Nanobody mutations against a DUF721 domain-containing protein

The surface this nanobody covered was a mostly helical patch of a DUF721 domain-containing protein from Marinilabiliaceae, with methionine, leucine and isoleucine side chains lying among acidic and basic ones. Every structure and outcome here was computed, so each verdict reflects a prediction and not a binding experiment.

Target sequence: MERKDAQHIKSIIKEYLSQNRDLDHKMLENRVVRSWEKVIGKTVARATTNIYVYQGTLYLSINSSVMRNELLMLKDKIMQALNEEVGHQIVTAIVIR

Starting nanobody: QVQLQESGGGLVQAGGSLRLSCAKSGRTSIIDSMGWFRQAPGKEREFVAAINLSDGSTNYADSVKGRFTILRDKGMNTAYLQMNSLEPEDTAVYYCAASSLGTGGNRVASFWGQGTQVTVSS

A model of the two together, with the target as the first chain:
Amino acid sequence: MERKDAQHIKSIIKEYLSQNRDLDHKMLENRVVRSWEKVIGKTVARATTNIYVYQGTLYLSINSSVMRNELLMLKDKIMQALNEEVGHQIVTAIVIR
Amino acid sequence: QVQLQESGGGLVQAGGSLRLSCAKSGRTSIIDSMGWFRQAPGKEREFVAAINLSDGSTNYADSVKGRFTILRDKGMNTAYLQMNSLEPEDTAVYYCAASSLGTGGNRVASFWGQGTQVTVSS
């Protein structure tokens, strides 16, 4: 019996694990979004009109210029709090619109 | 209560440099970040720079990257804005800001200085 079957099986397992990593990553991104109000509080959450994660960047649409300015001050602290809440380093940048 | 006191503003020729200082006092242990905003006449207040006091991470507005540097002292009570290669478009009132993100209530709180005028002549 050749070792080709073992390498082929490793390739199949690697592909399966890659697909599951993509799903797990998407679930973690959704957990980041769902954690927004807990991390930032109700007042800012009510002013948040859109929130999503794309390629490690959290995109926020905030309908108050005062609140946008406050969030710009706290970008790094917010990333730390969100990543701690989900237990993984998912958010690496924030864009506030 | 947190109080912020700015200094270092003034008149400078284009291409010159200024260094702004902002000292915080009062209940300062809750402050996570310090930074600077500016407001030119007839314009909205805009973000300039911020520094995270725990790890020193910085972020800058695109319009000032490479020219301005935000720094903190070792005691973390003073933030500085080193402004190099100043242009007339940098003319504004510069406001120091300090902000916190609470852990127990997850609340944003911000504190502002009274502002210091920076005027860049051409």

Residues are numbered sequentially along each chain, without an antibody numbering scheme. In the starting model, the nanobody's CDR3 lay across target I40, E70, L74, K77 and I78. CDR1 met target M73 and K77, CDR2 reached M73, D76 and Q80, and framework residues F37 and F47 covered N69, L72 and M73. Each mutant was built on the best design so far, called the reference, and compared with it. Mutated positions always belong to the nanobody.

1. The first mutation was G to I at position 35 in CDR1, where the glycine only grazed target M73. This mutant was a far poorer predicted binder, and the starting design remained the reference. No reliable complex emerged, so its contacts could not be read. Glycine has no side chain, and a branched isoleucine probably needed room that was unavailable so near the methionine.

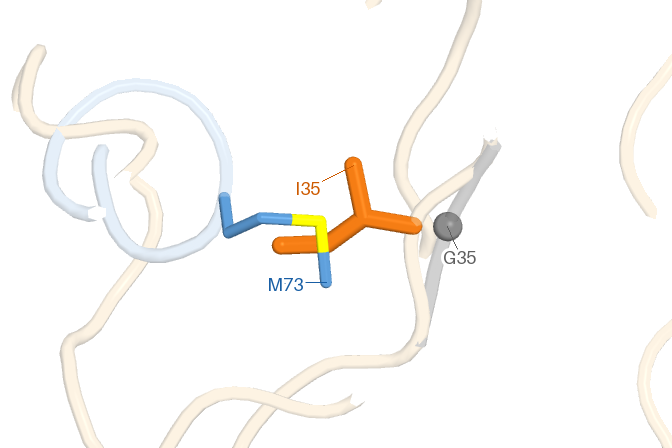
G to I at position 35, overlaid on the reference pose near target M73, with the old side chain in gray, the new one in orange and target residues in blue. In every panel, a dashed line is a polar contact in that particular model; the text follows the consensus of the predictions, so the two can differ.

2. Next came S to R at position 54, a CDR2 serine with no consistent target contact. The mutation was predicted to boost binding, and the mutant became the reference. The arginine itself did not explain this, since it only brought a positive charge near the likewise positive target K77. Over in CDR3, however, R107 now hydrogen-bonded to the backbone of target K38 and rested against I40 and G41, so the benefit may have been indirect.

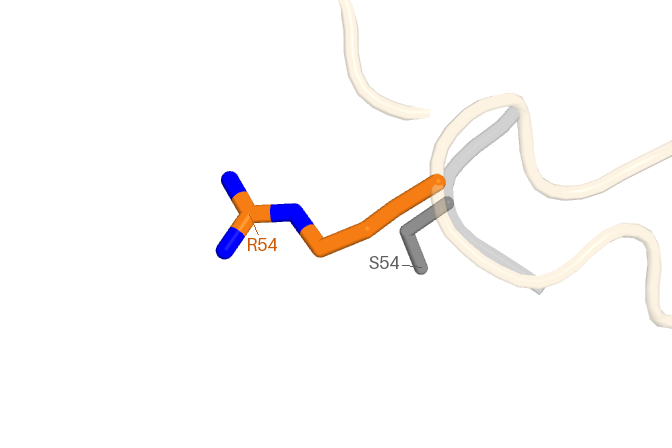
S to R at position 54, with no target residue near enough to be drawn.

3. In CDR3, S to G at position 100 replaced a serine that brushed target L74. Predicted binding was essentially unchanged, and the reference was retained. The glycine kept the same marginal contact, which suggested that the serine hydroxyl had contributed little.

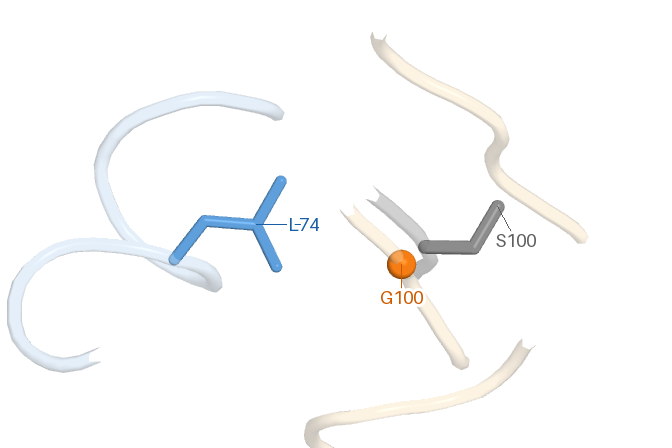
S to G at position 100, beside target L74.

4. This mutant carried S to M at position 110 in CDR3. The serine lay against target E70 and hydrogen-bonded to it. The calculation disfavored the mutation, which was dropped. Methionine touched target E70 and M73 but made no hydrogen bond, and nanobody R107 lost its contacts with target K38, I40 and G41. The added nonpolar contact apparently did not make up for removing the glutamate's polar partner and disturbing the loop.

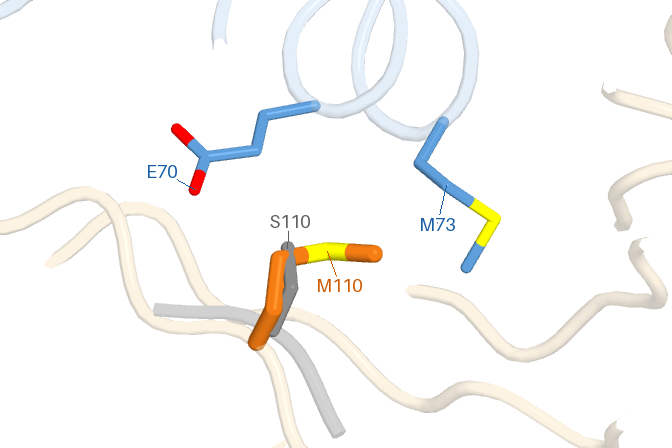
S to M at position 110, with target E70 and M73.

5. The same serine, hydrogen-bonded to target E70, was then changed by S to T at position 110. The mutant was predicted to bind about as well as the reference, which stayed in place. Threonine preserved both the hydrogen bond and the packing with E70. Its hydroxyl seemed able to stand in for serine's in this design, while its extra methyl group brought no evident gain.

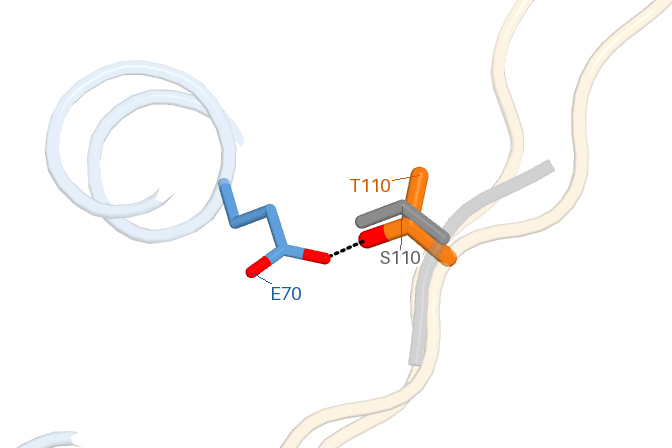
S to T at position 110, next to target E70.

6. L to V at position 101 shortened a CDR3 leucine that nestled against target L74, K77 and I78. Predicted binding fell sharply, and the leucine was kept. The mutant could not be placed on the target with confidence. Valine is also hydrophobic, but it is a carbon shorter and branches right beside the backbone, so it probably could not fill the space between these target side chains.

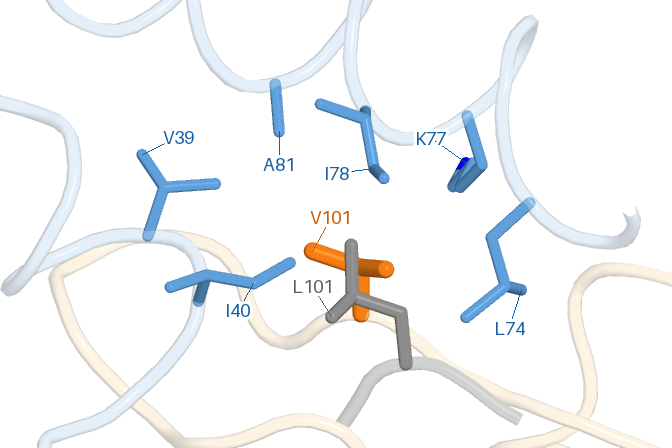
L to V at position 101, among target V39, I40, L74, K77, I78 and A81.

7. The next mutation, A to L at position 98, involved a CDR3 alanine at the fringe of target M73. The mutant was predicted to bind much more weakly and was discarded. Leucine made only the same faint contact, so the interface offered no direct explanation. One possibility was that the larger side chain crowded the nanobody's own structure at the base of CDR3.

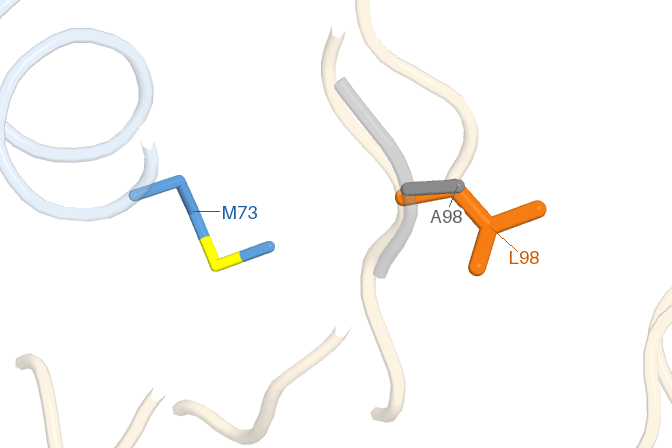
A to L at position 98, near target M73.

8. A to M at position 98 put an unbranched, flexible side chain in place of that alanine, which scarcely reached target M73. The calculation strongly disfavored it, leaving the reference as it was. Methionine gained no real contact, and nanobody R107 came away from target K38, I40 and G41. Since leucine had fared badly without those losses, the shared problem was more likely side-chain size.

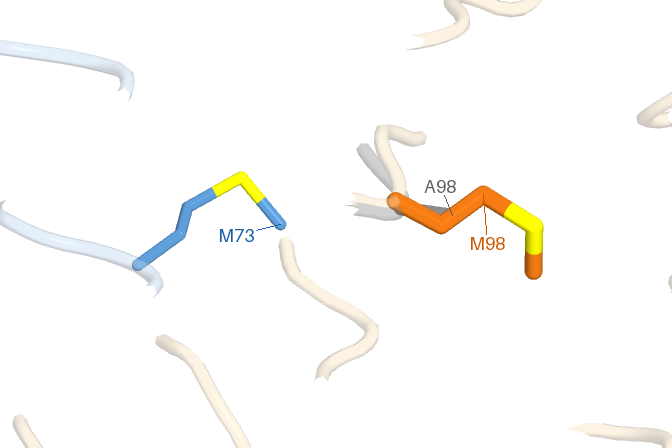
A to M at position 98, near target M73.

9. In CDR2, T to I at position 58 replaced a threonine in glancing contact with target D76. The result was a poorer predicted binder, and it was not carried forward. Isoleucine stayed just as peripheral. Nanobody N59 gained a hydrogen bond to target D76, while R107 lost the one to the target K38 backbone. This exchange did not clearly account for the decline, though a nonpolar group had little to offer near an aspartate.

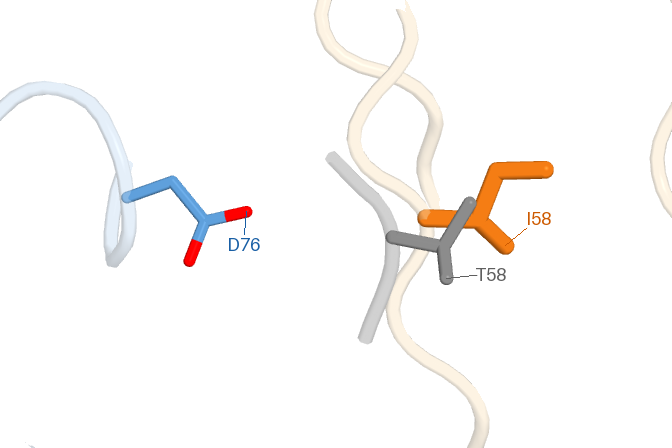
T to I at position 58, near target D76.

10. S to K at position 99 changed a CDR3 serine that sat against target M73 and L74. This was predicted to diminish binding severely, so the reference stood. The prediction gave no dependable binding pose. A long, charged lysine would probably have been both crowded and cut off from water against those hydrophobic side chains.

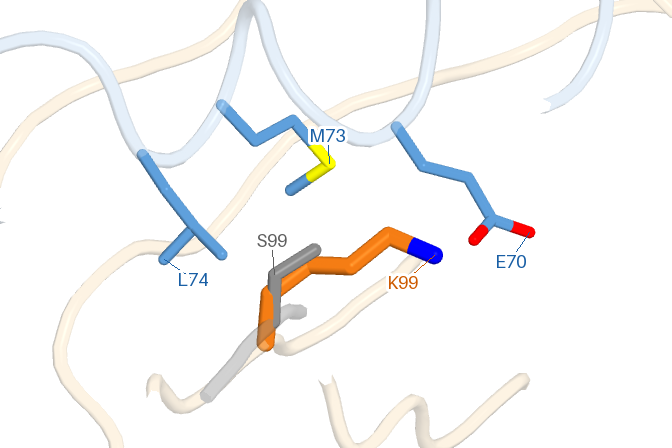
S to K at position 99, with target E70, M73 and L74.

11. The same serine, pressed against target M73 and L74, was next replaced by S to A at position 99. This mutant was predicted to bind more tightly and took over as the reference, with R54 retained. Alanine kept contact with both residues, and nanobody V108 now also reached target V44, although R107 gave up its hydrogen bond to the target K38 backbone. Removing a hydroxyl without adding bulk plausibly suited this tight, nonpolar spot.

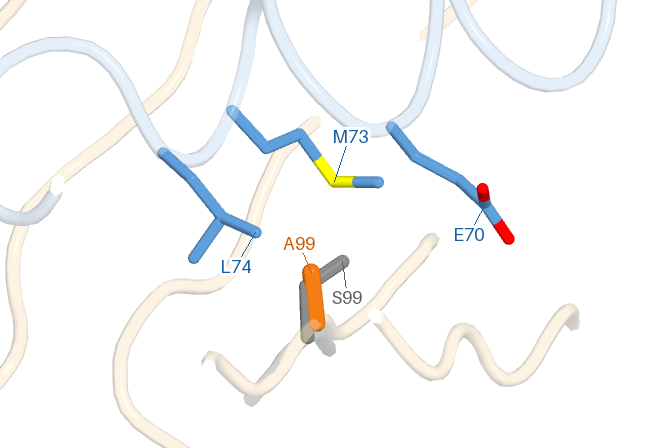
S to A at position 99, with target E70, M73 and L74.

12. S to T at position 110 was tried again, now alongside A99, with the serine still touching and hydrogen-bonding to target E70. This time the mutant was a poorer predicted binder, and serine stayed. Threonine maintained both interactions with E70, but nanobody S33 no longer packed against target M73, and V108 lost target V44. The extra methyl group may have shifted the fit in a way that the earlier design had tolerated.

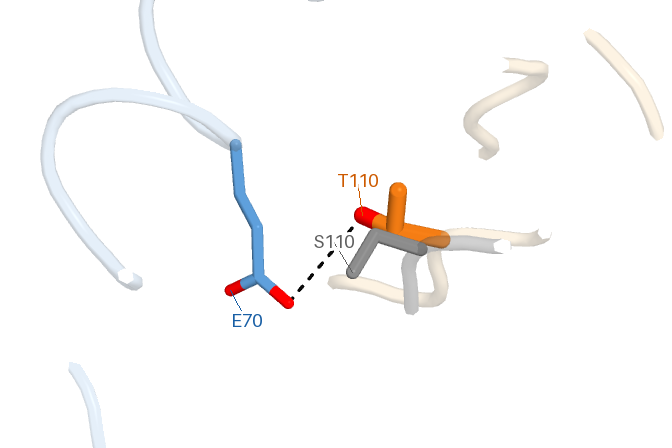
S to T at position 110 in the design carrying A99, next to target E70.

13. A to T at position 109 altered a CDR3 alanine that just skimmed target E70. The calculation found no real difference, and the mutation was not adopted. Threonine had no persistent target contact, while nanobody R107 recovered its hydrogen bond to the target K38 backbone. The position appeared to be peripheral, and that bond alone was evidently no guarantee of a gain.

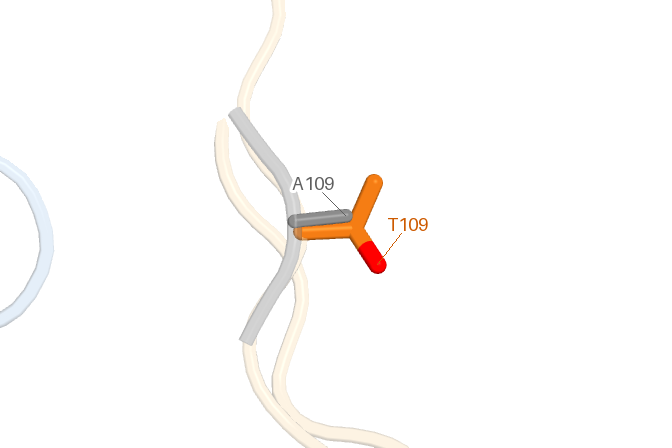
A to T at position 109, with no target residue close enough to appear.

14. In CDR1, S to Y at position 33 replaced a serine that lay against target M73 and hydrogen-bonded to its backbone. The mutation was heavily disfavored by the calculation and was set aside. No trustworthy complex was obtained. Tyrosine also has a hydroxyl, but at the far end of a bulky ring, where it was unlikely to reproduce serine's close approach to the target backbone.

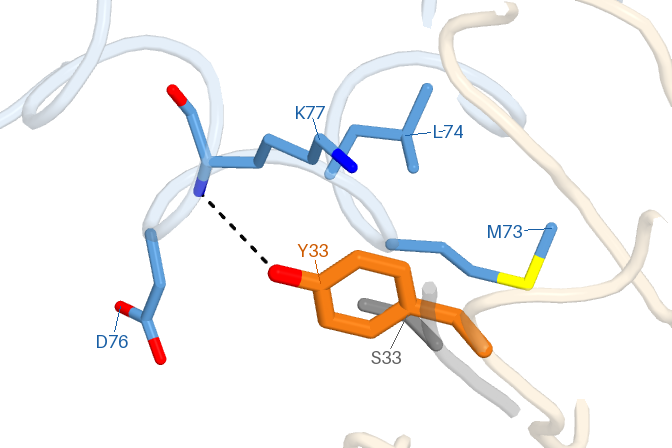
S to Y at position 33, with target M73, L74, D76 and K77.

15. With S to L at position 100, a hydrophobic side chain replaced the CDR3 serine at the edge of target L74. The mutant was predicted to bind far more weakly, and the reference was unchanged. Its position on the target was left uncertain. Given that glycine had been tolerated here, the likely trouble was leucine's bulk, which may have clashed or reshaped the loop.

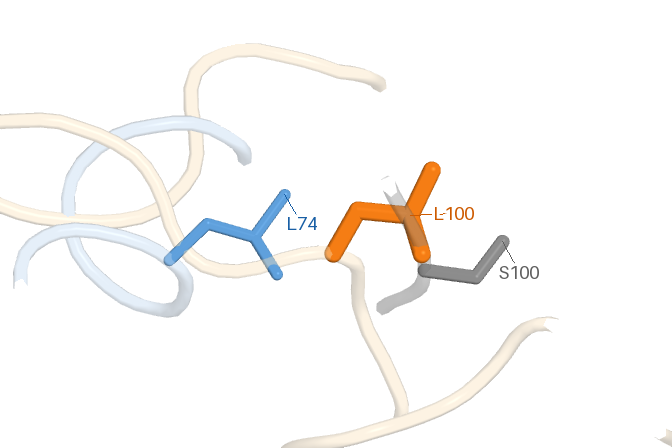
S to L at position 100, overlaid on the reference pose beside target L74.

16. S to V at position 33 returned to the serine hydrogen-bonded to the backbone of target M73. This made a much poorer predicted binder, which was rejected. Again there was no reliable pose to inspect. Valine is far smaller than tyrosine, but it is branched and cannot hydrogen-bond through its side chain. Together, the two mutants suggested a need for a compact residue with a hydroxyl close to the backbone.

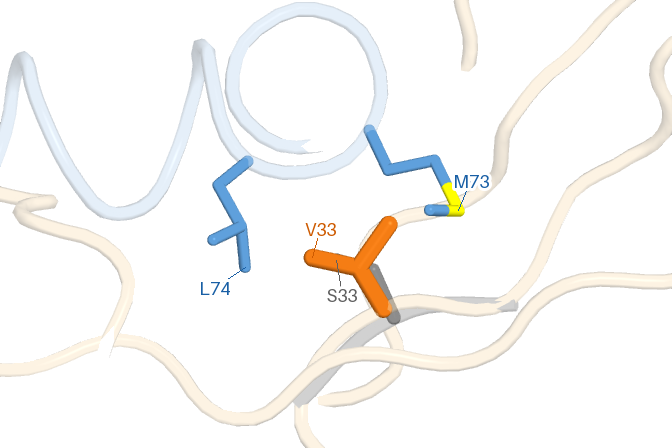
S to V at position 33, overlaid on the reference pose near target M73 and L74.

17. The neighboring mutation was D to I at position 32, where the CDR1 aspartate lay against target K77 and formed a salt bridge with it. A large loss of binding was predicted, and the aspartate remained. Isoleucine touched target L74 and K77 but could not pair with the lysine's charge. Nanobody L101 also lost target K77 and I78, and S33 stopped packing against M73, although R107 regained its hydrogen bond to the target K38 backbone. The salt bridge probably helped hold the surrounding contacts in place.

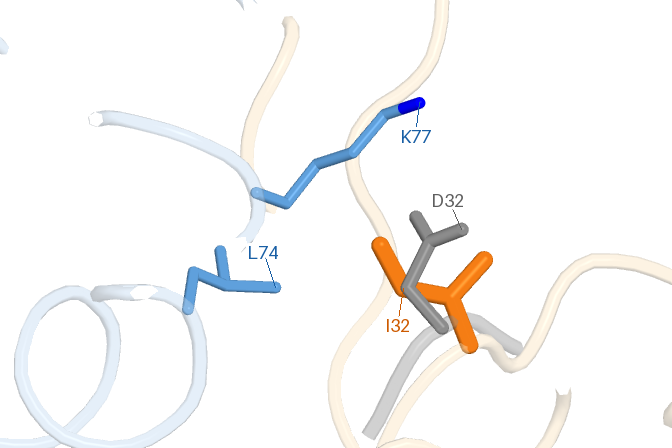
D to I at position 32, with target L74 and K77.

18. D to S at position 55 changed a CDR2 aspartate that, in the reference, sat close to another aspartate, target D76. The calculation favored this mutant, and it became the reference. Serine hydrogen-bonded to D76, and nanobody N52 gained both a hydrogen bond and packing there, while S57 traded its hydrogen bond to D76 for packing. Replacing a negative charge with a neutral donor probably relieved repulsion and let CDR2 settle around the target's carboxylate.

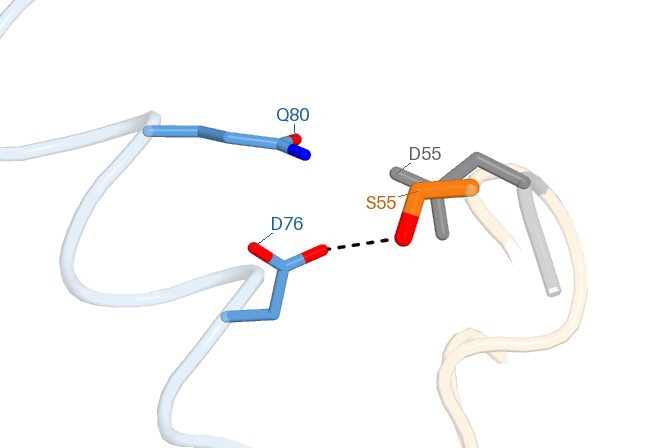
D to S at position 55, with target D76 and Q80.

The best design overall was that last mutant, which combined S to R at position 54, D to S at position 55 and S to A at position 99. It was a far better predicted binder than the starting nanobody, and its interface was modelled with confidence.

Final nanobody: QVQLQESGGGLVQAGGSLRLSCAKSGRTSIIDSMGWFRQAPGKEREFVAAINLRSGSTNYADSVKGRFTILRDKGMNTAYLQMNSLEPEDTAVYYCAAASLGTGGNRVASFWGQGTQVTVSS

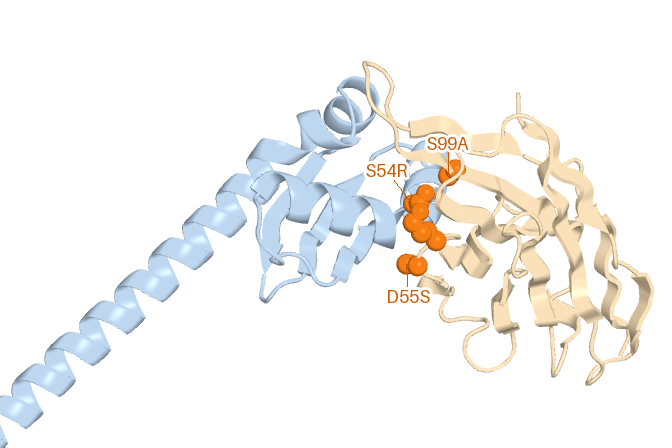
The whole final complex, with the target in pale blue, the nanobody in pale orange and the side chains that differ from the start as orange spheres.

Against this target, the predictions favored a close fit around its M73 and L74. Nanobody S33, F37, A50, A97 and A99 surrounded the methionine, with a small hydroxyl side chain preferred at position 33 and a small nonpolar one at 99. Leucine was preferred to valine at 101, where it finally met target I40, K77 and I78. Nanobody V108 covered target I40, V44, E70 and L74, and R107 lay along K38, I40 and G41, though neither was mutated to test its role.

Around that hydrophobic center, the calculation favored matching the target's charged groups: aspartate at nanobody position 32 for K77, serine at 110 for E70, and neutral hydrogen-bond donors at 52 and 55 for D76. Arginine at 54 was favored without a direct contact to explain it. The things to avoid, by these predictions, were added bulk at positions 33, 35, 98, 99 and 100, a charge against the hydrophobic center, an acid beside target D76, and nonpolar replacements at 32, 58 and 110.